# Single swaps in a minibinder against a DUF2116 family protein

The target is a DUF2116 family Zn-ribbon domain-containing protein from Bacteroidota.

Target sequence: MVNIKKMDRKRCIECTEPIYGRSDKKFCNDSCRNAYNNKLNSTNYNILRDINNHLRRNRRILQELLGEEKMTKVKRHKLMKFGYSFQYHTHNLTTAKGHDYTFCYEYGFLEIEEDLFLIVKSKDKKEQPKEKNIAIEKNGEQEPH

Starting binder sequence: MKFKLSKEQRKEVLKKAFLKAGLMDYKDDKDFDNKQNELLIEAIAKIAGVPVEEVRKDPGVILYLFADDLANAQ

Co-folded model of the target and the binder:
């Protein structure tokens, strides 16, 4: 006589009821699988959409502030006034000179003084921003009139 | 997730894909996001050494790239 253990059955990931069939089965049926996948996809979609919206907005702000210049200096309050969100970026880059840029797509910035940011645009591939005429070491002496 | 990327590999995927995405042509935000996602999937597949179709089967793979940033943003 063979004893069948009740607690050894797998449970459906969606409805938590016992599953019968193959050992690799995860759901009672297609309805449960589809419901679980729809919930997961909906949650992931909303999170990704929010991230993408912030990233695209940040990119447009940096693009607008830089215009056609190779680099420009802006105060923190101007970035904030345009609605820049410092919590969202795509990547960071440390140059050979030791400067830590924050990038949103191809546009980035470096804090060169307290509350003063240098906005740059990177080229395709692995290009780093041009760092000519950056006066990072001299606070107060870099103020234009 | 069936394949694993180190933290450094995830950073490389993000850098490689997002820089390229910013330089593409696109019609609207939906087109931009779609093309960006394809670049991310391609970069993951290349760095992980798996076929693109294996990456596409994982519905959370793009969020996985942001796991460290999401945890720090809390």
């Amino acid at each position: 006589m063979v004893n069948i253990k009740k607690m050894d059955r797998k449970r459906c990931i969606e409805c938590t009821e016992p599953i019968y069939g193959r050992s690799d089965k995860k759901f009672c049926n297609d309805s449960c699988r589809n419901a679980y996948n729809n919930k997961l996809n909906s949650t992931n979609y909303n999170i990704l959409r929010d991230i993408n919206n912030h990233l695209r907005r940040n990119r447009r702000i940096l693009q607008e502030l830089l215009g056609e210049e190779k680099m420009t200096k802006v105060k923190r309050h101007k970035l904030m006034k345009f609605g820049y969100s410092f919590q969202y970026h795509t990547h960071n880059l440390t140059t050979a000179k030791g400067h830590d840029y924050t990038f949103c797509y191809e546009y980035g910035f470096l804090e060169i003084e307290e509350d003063l940011f240098l906005i740059v645009k990177s080229k395709d591939k692995k290009e780093q921003p041009k760092e000519k005429n950056i006066a990072i070491e001299k606070n107060g002496e870099q103020e234009p009139h | 997730m069936k394949f694993k990327l180190s933290k450094e590999q995830r950073k490389e995927v993000l850098k490689k894909a997002f820089l390229k995405a910013g330089l593409m042509d696109y019609k609207d935000d939906k087109d931009f996001d779609n093309k960006q996602n394809e670049l991310l999937i391609e970069a993951i597949a290349k760095i992980a050494g798996v076929p693109v179709e294996e990456v596409r089967k994982d519905p959370g793979v793009i969020l996985y790239l942001f796991a460290d940033d999401l945890a720090n943003a809390q």

All structures and effects on binding described here are computed predictions, not measurements.

## 1. D69Q

Binder residue D69, in helix 4, has no lasting contact with the target. With D69Q, predicted binding improves, and this mutant becomes the current lead. The glutamine lies against target Y88 and H89 and hydrogen-bonds to the H89 backbone, while binder F66 gains contact with target L55. A longer, neutral side chain that can donate a hydrogen bond probably suits this loop better.

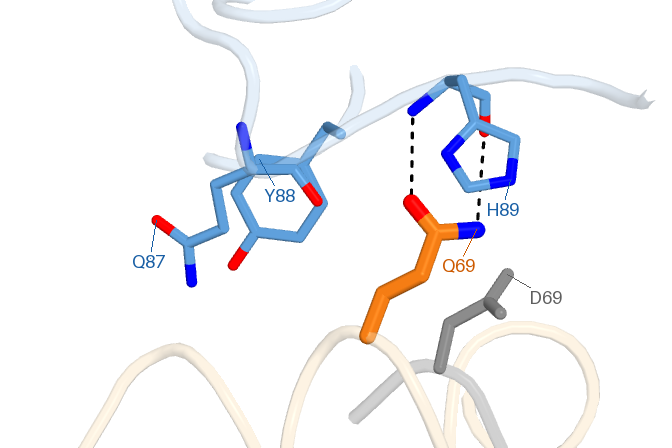
D69Q, with the old side chain in gray, the new one in orange, and target Q87, Y88 and H89 in blue. These views use one predicted model apiece and draw its polar contacts as dashes; a bond that most other predictions lack is treated as absent in the text.

## 2. F66P

In binder helix 4, F66 rests on target I51 and L55. Per the model, binding after F66P moves sharply downward relative to the current lead. No reliable complex emerges. Losing the ring likely uncovers this hydrophobic patch, and proline may also distort the helix.

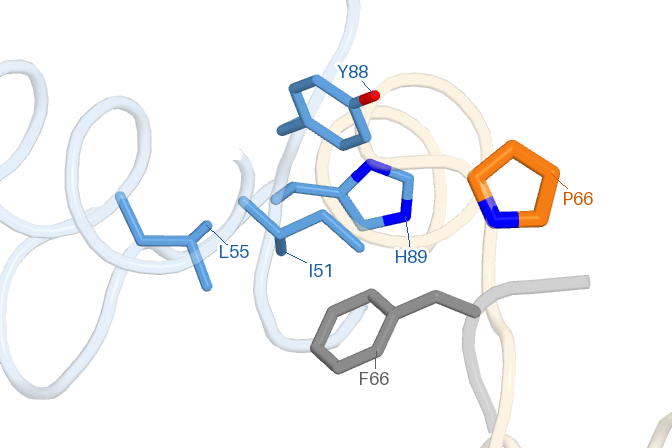
F66P with target I51, L55, Y88 and H89.

## 3. K15Q

K15, in binder helix 1, leans on target H91. With K15Q, the binder is predicted to grip the target about as well as the current lead does, and the swap is not kept. Glutamine retains the H91 contact, although binder F18 loses target L55. The positive charge therefore seems dispensable.

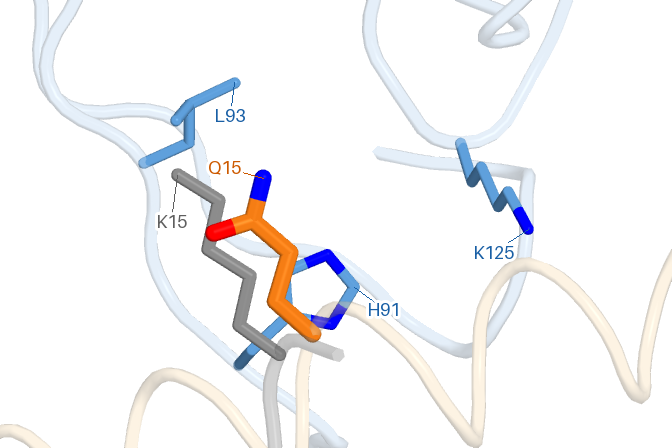
K15Q with target H91, L93 and K125.

## 4. L19R

Further along helix 1, binder L19 sits against target E106. The predicted affinity of the L19R mutant comes out far behind that of the current lead. The binder cannot be placed with confidence. Although arginine could in principle pair with E106, its length, or its charge near target K125, may be hard to accommodate.

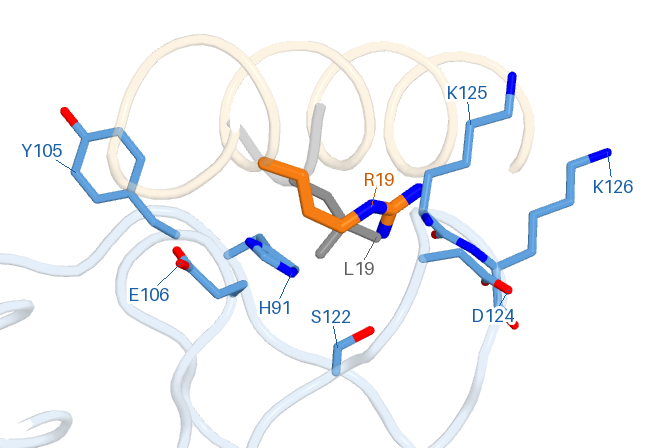
L19R with target E106, D124, K125 and their neighbours.

## 5. F32I

F32, in binder helix 2, contacts target R56 and Y105. Once F32I is made, binding is expected to fall steeply relative to the current lead. No dependable binding mode is found. A flat ring can lie against both arginine and tyrosine, which the shorter, branched isoleucine probably cannot reproduce.

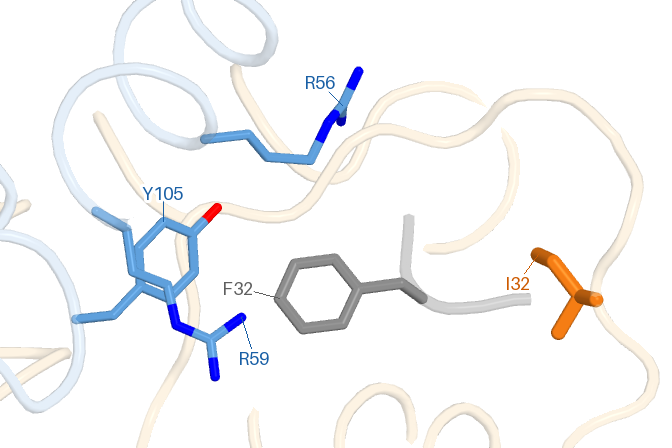
F32I with target R56, R59 and Y105.

## 6. G22N

The backbone of G22, in binder helix 1, hydrogen-bonds to target R59. The predicted consequence of G22N is weaker binding than in the current lead. Asparagine meets target E106, but the R59 bond disappears, binder L19 and L23 lose E106, and binder Q36 loses its bond to target N52. An added side chain appears to crowd this close approach.

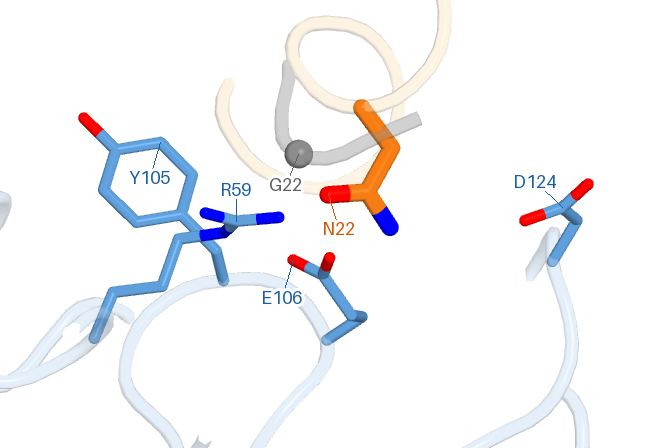
G22N with target R59, Y105, E106 and D124.

## 7. L14W

L14, in binder helix 1, only grazes target T90 and H91. Modelled binding after L14W moves downward from the current lead. Tryptophan settles against T90, but binder F18 loses target L55. The bulky, rigid ring may gain its contact at the expense of neighbouring packing.

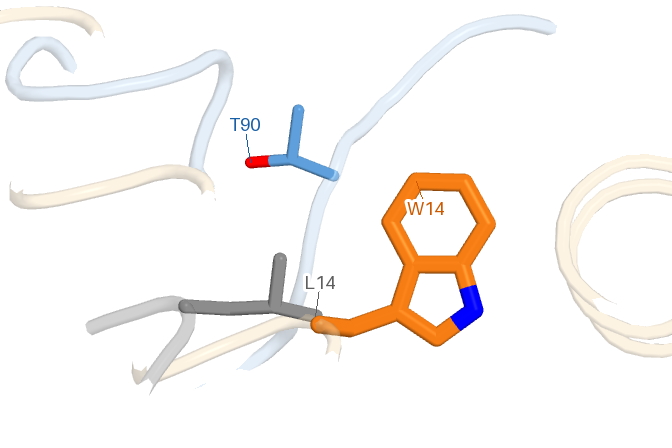
L14W with target T90.

## 8. D29W

D29, in binder helix 2, forms salt bridges with target R56 and R60 in the starting design, but only brushes them in the current lead. With D29W, the predicted grip is far weaker. The mutant has no trustworthy placement. An acid near these arginines may matter even when direct contact is light, or tryptophan may simply be too large.

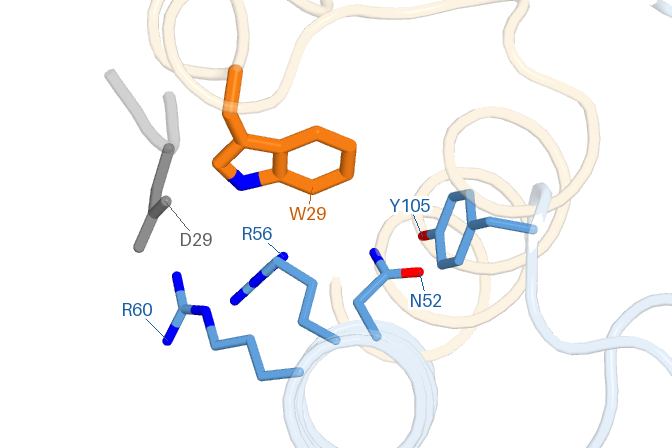
D29W with target N52, R56, R60 and Y105.

## 9. N37W

Also in helix 2, binder N37 makes marginal contact with target L48. The computed affinity of N37W falls far behind that of the current lead. The arrangement of the complex becomes uncertain, so contacts cannot explain the loss; there may be too little room for the ring.

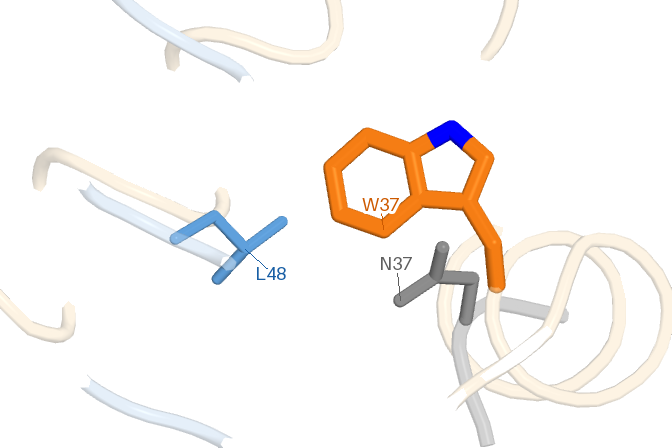
N37W with target L48.

## 10. Q36I

Q36, in binder helix 2, hydrogen-bonds to target N52 and Y105 and also lies against that tyrosine. With Q36I, binding is expected to decrease relative to the current lead. Isoleucine scarcely reaches Y105, and binder L23 and L63 lose target E106 and N44, respectively. Binder K15 gains a salt bridge to target E127 and binder A73 meets target Q87, but these apparently cannot replace the amide's hydrogen bonds.

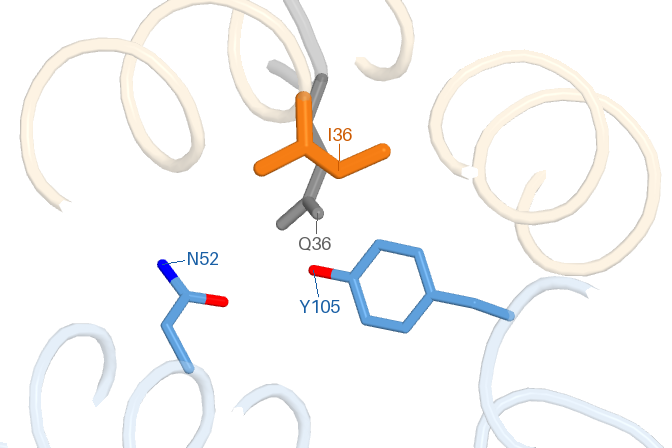
Q36I with target N52 and Y105.

## 11. F66S

F66S puts a small polar residue in place of the binder ring that covers target I51 and L55. Predicted binding worsens greatly against the current lead. No convincing complex forms in the model, plausibly because serine offers these aliphatic residues almost no nonpolar surface.

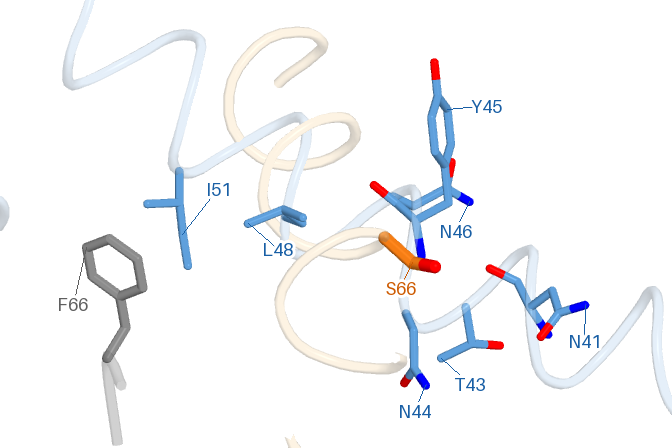
F66S with target N44, L48, I51 and their neighbours.

## 12. F66I

F66I keeps a hydrophobic side chain where the binder meets target I51 and L55. Per the model, binding drops far below that of the current lead. The binder's position is again unresolved. Together with proline and serine, this suggests that the site needs the size and shape of the ring as well as its hydrophobicity.

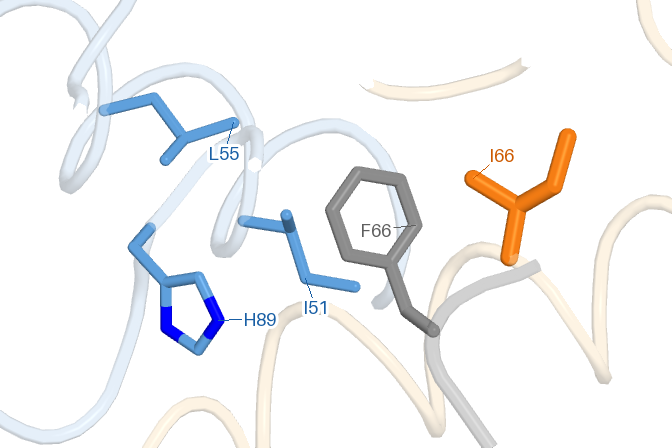
F66I with target I51, L55 and H89.

## 13. A73L

A73, in the binder's C-terminal loop, lightly touches target Q87. With A73L, the binder is predicted to grip much less well than the current lead. The pose shifts, and L73 makes a backbone hydrogen bond to target H89. Binder Q69 loses its packing and hydrogen bond there, while binder F66 trades target L55 for L48. The larger residue seems to pull helix 4 out of register.

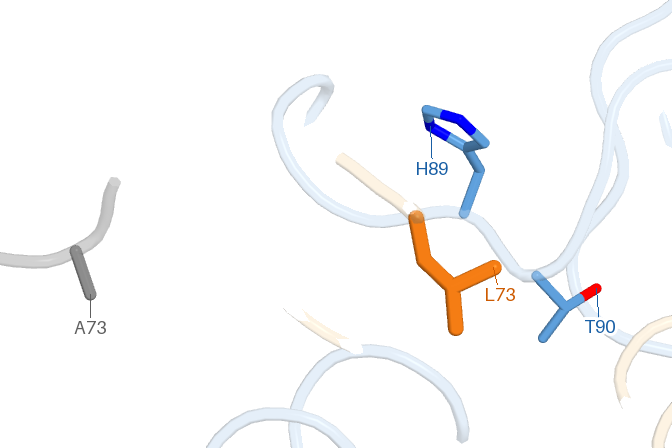
A73L with target H89 and T90.

## 14. K20W

K20, in binder helix 1, makes no persistent target contact. The modelled affinity of K20W comes out far behind the current lead's. Tryptophan finds no steady partner either, and binder F66 gains target L48. These contacts do not explain the loss.

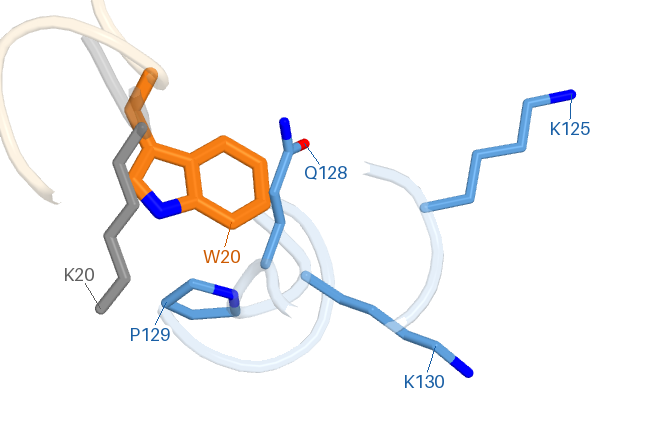
K20W with target K125, Q128, P129 and K130.

## 15. L14M

L14M alters the binder leucine that skims target T90 and H91. Binding is expected to increase, and this mutant, which retains D69Q, becomes the current lead. Methionine nestles against T90, binder Q69 adds a hydrogen bond to target H89, and binder A73 meets target Q87. Unlike tryptophan, the slender, flexible chain seems to reach T90 without taking binder F18 off target L55.

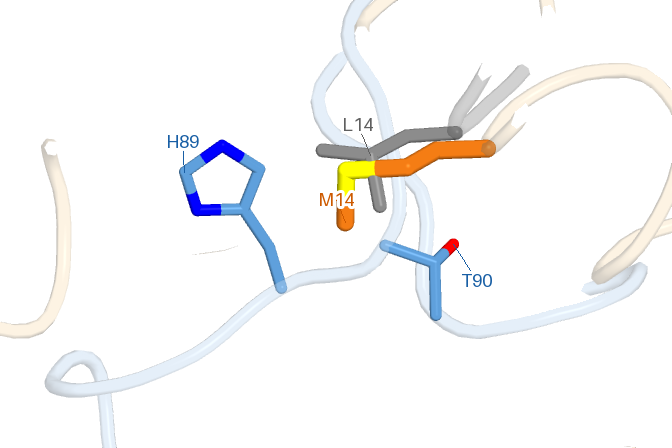
L14M with target H89 and T90.

## 16. Q36L

In the current lead, binder Q36 still hydrogen-bonds to target N52 and Y105. The computed consequence of Q36L is much weaker binding. Leucine only grazes both residues. Binder D33 picks up a hydrogen bond to target N52, which appears a poor substitute for those of the glutamine.

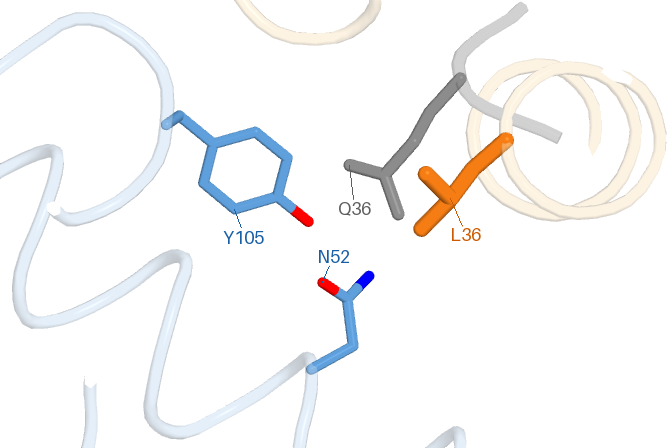
Q36L with target N52 and Y105.

## 17. Q69L

Binder Q69 contacts target Y88 and hydrogen-bonds to target H89. Modelled binding after Q69L moves downward from the current lead. Leucine lies against target T90 instead. Binder Y26 bonds to target R59 and binder F66 gains target L48 and N52, but binder M14, F18 and I62 lose target T90, L55 and L48, respectively. The amide probably helps hold the wider interface in place.

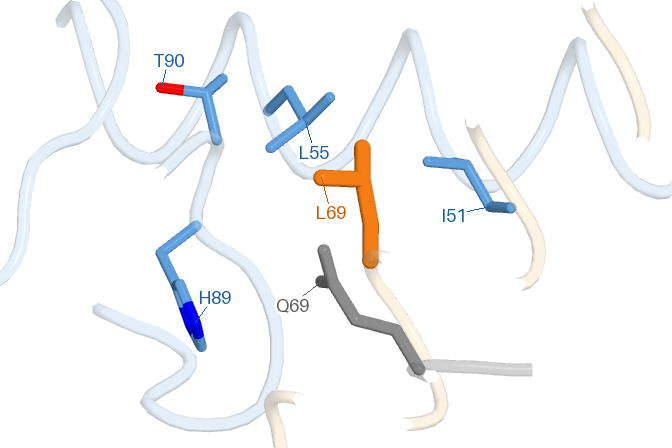
Q69L with target I51, L55, H89 and T90.

## 18. F18D

F18, in binder helix 1, spans target L55, T90 and Y105. With F18D, the predicted grip is far poorer than the current lead's. No credible docking is obtained. Aspartate likely leaves a cavity and puts a charge against a largely nonpolar surface.

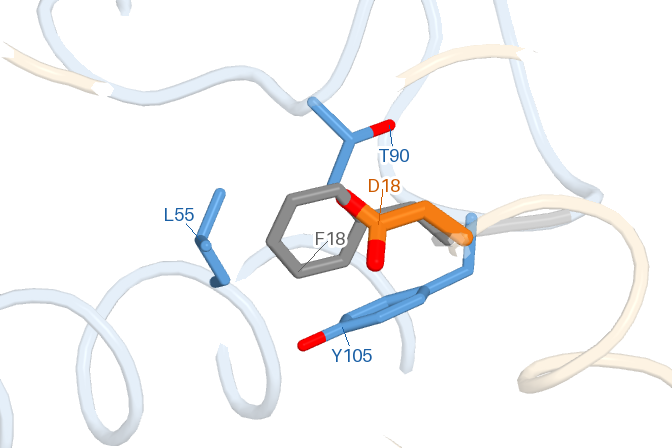
F18D with target L55, T90 and Y105.

## 19. Q36I

Q36I again replaces the binder glutamine bonded to target N52 and Y105, now with L14M present. Its predicted affinity comes out behind the current lead's. Isoleucine hardly touches either partner, binder L23 loses target E106 and D124, and binder A73 loses target Q87. A new backbone hydrogen bond from binder P59 to target N44 seemingly cannot make up for the missing amide.

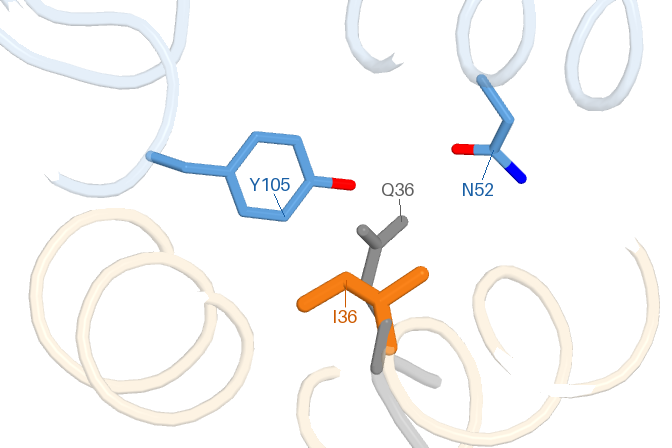
Q36I with target N52 and Y105.

## The final design and what the target favors

The best design is D69Q+L14M, which is predicted to bind far better than the starting binder, through a confidently modelled interface.

Final binder sequence: MKFKLSKEQRKEVMKKAFLKAGLMDYKDDKDFDNKQNELLIEAIAKIAGVPVEEVRKDPGVILYLFADQLANAQ

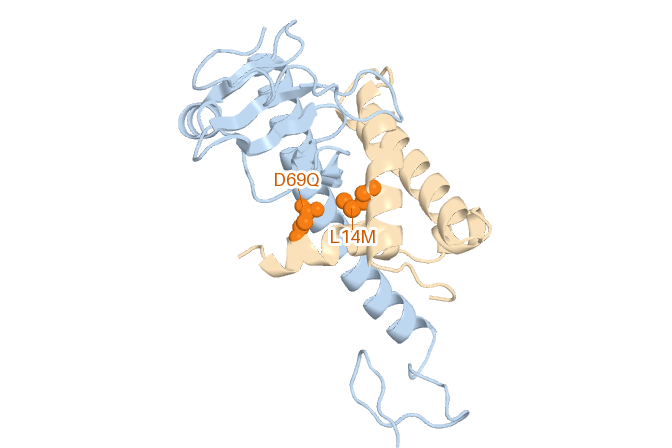
The final complex, with the target in pale blue, the binder in pale orange, and the L14M and D69Q side chains as orange spheres.

The predictions favor a binder with phenylalanines at its core: F18 against target L55, T90 and Y105, F32 against target R56 and Y105, and F66 against target I51 and L55. Binder glutamines supply hydrogen bonds, from position 36 to target N52 and Y105 and from position 69 to target H89. Around these, the favored binder has a flexible methionine at 14 reaching target T90, leucine at 19 beside target E106, glycine at 22 close to target R59, and aspartate at 29 facing target R56. Binder position 15 accepts lysine or glutamine.

The predictions disfavor smaller replacements for those rings, even hydrophobic ones, and aliphatic residues at binder positions 36 and 69. They also argue against arginine at 19, added bulk at 22 or 73, and tryptophan at 14, 20, 29 or 37, where the residues it replaces touch the target lightly or not at all.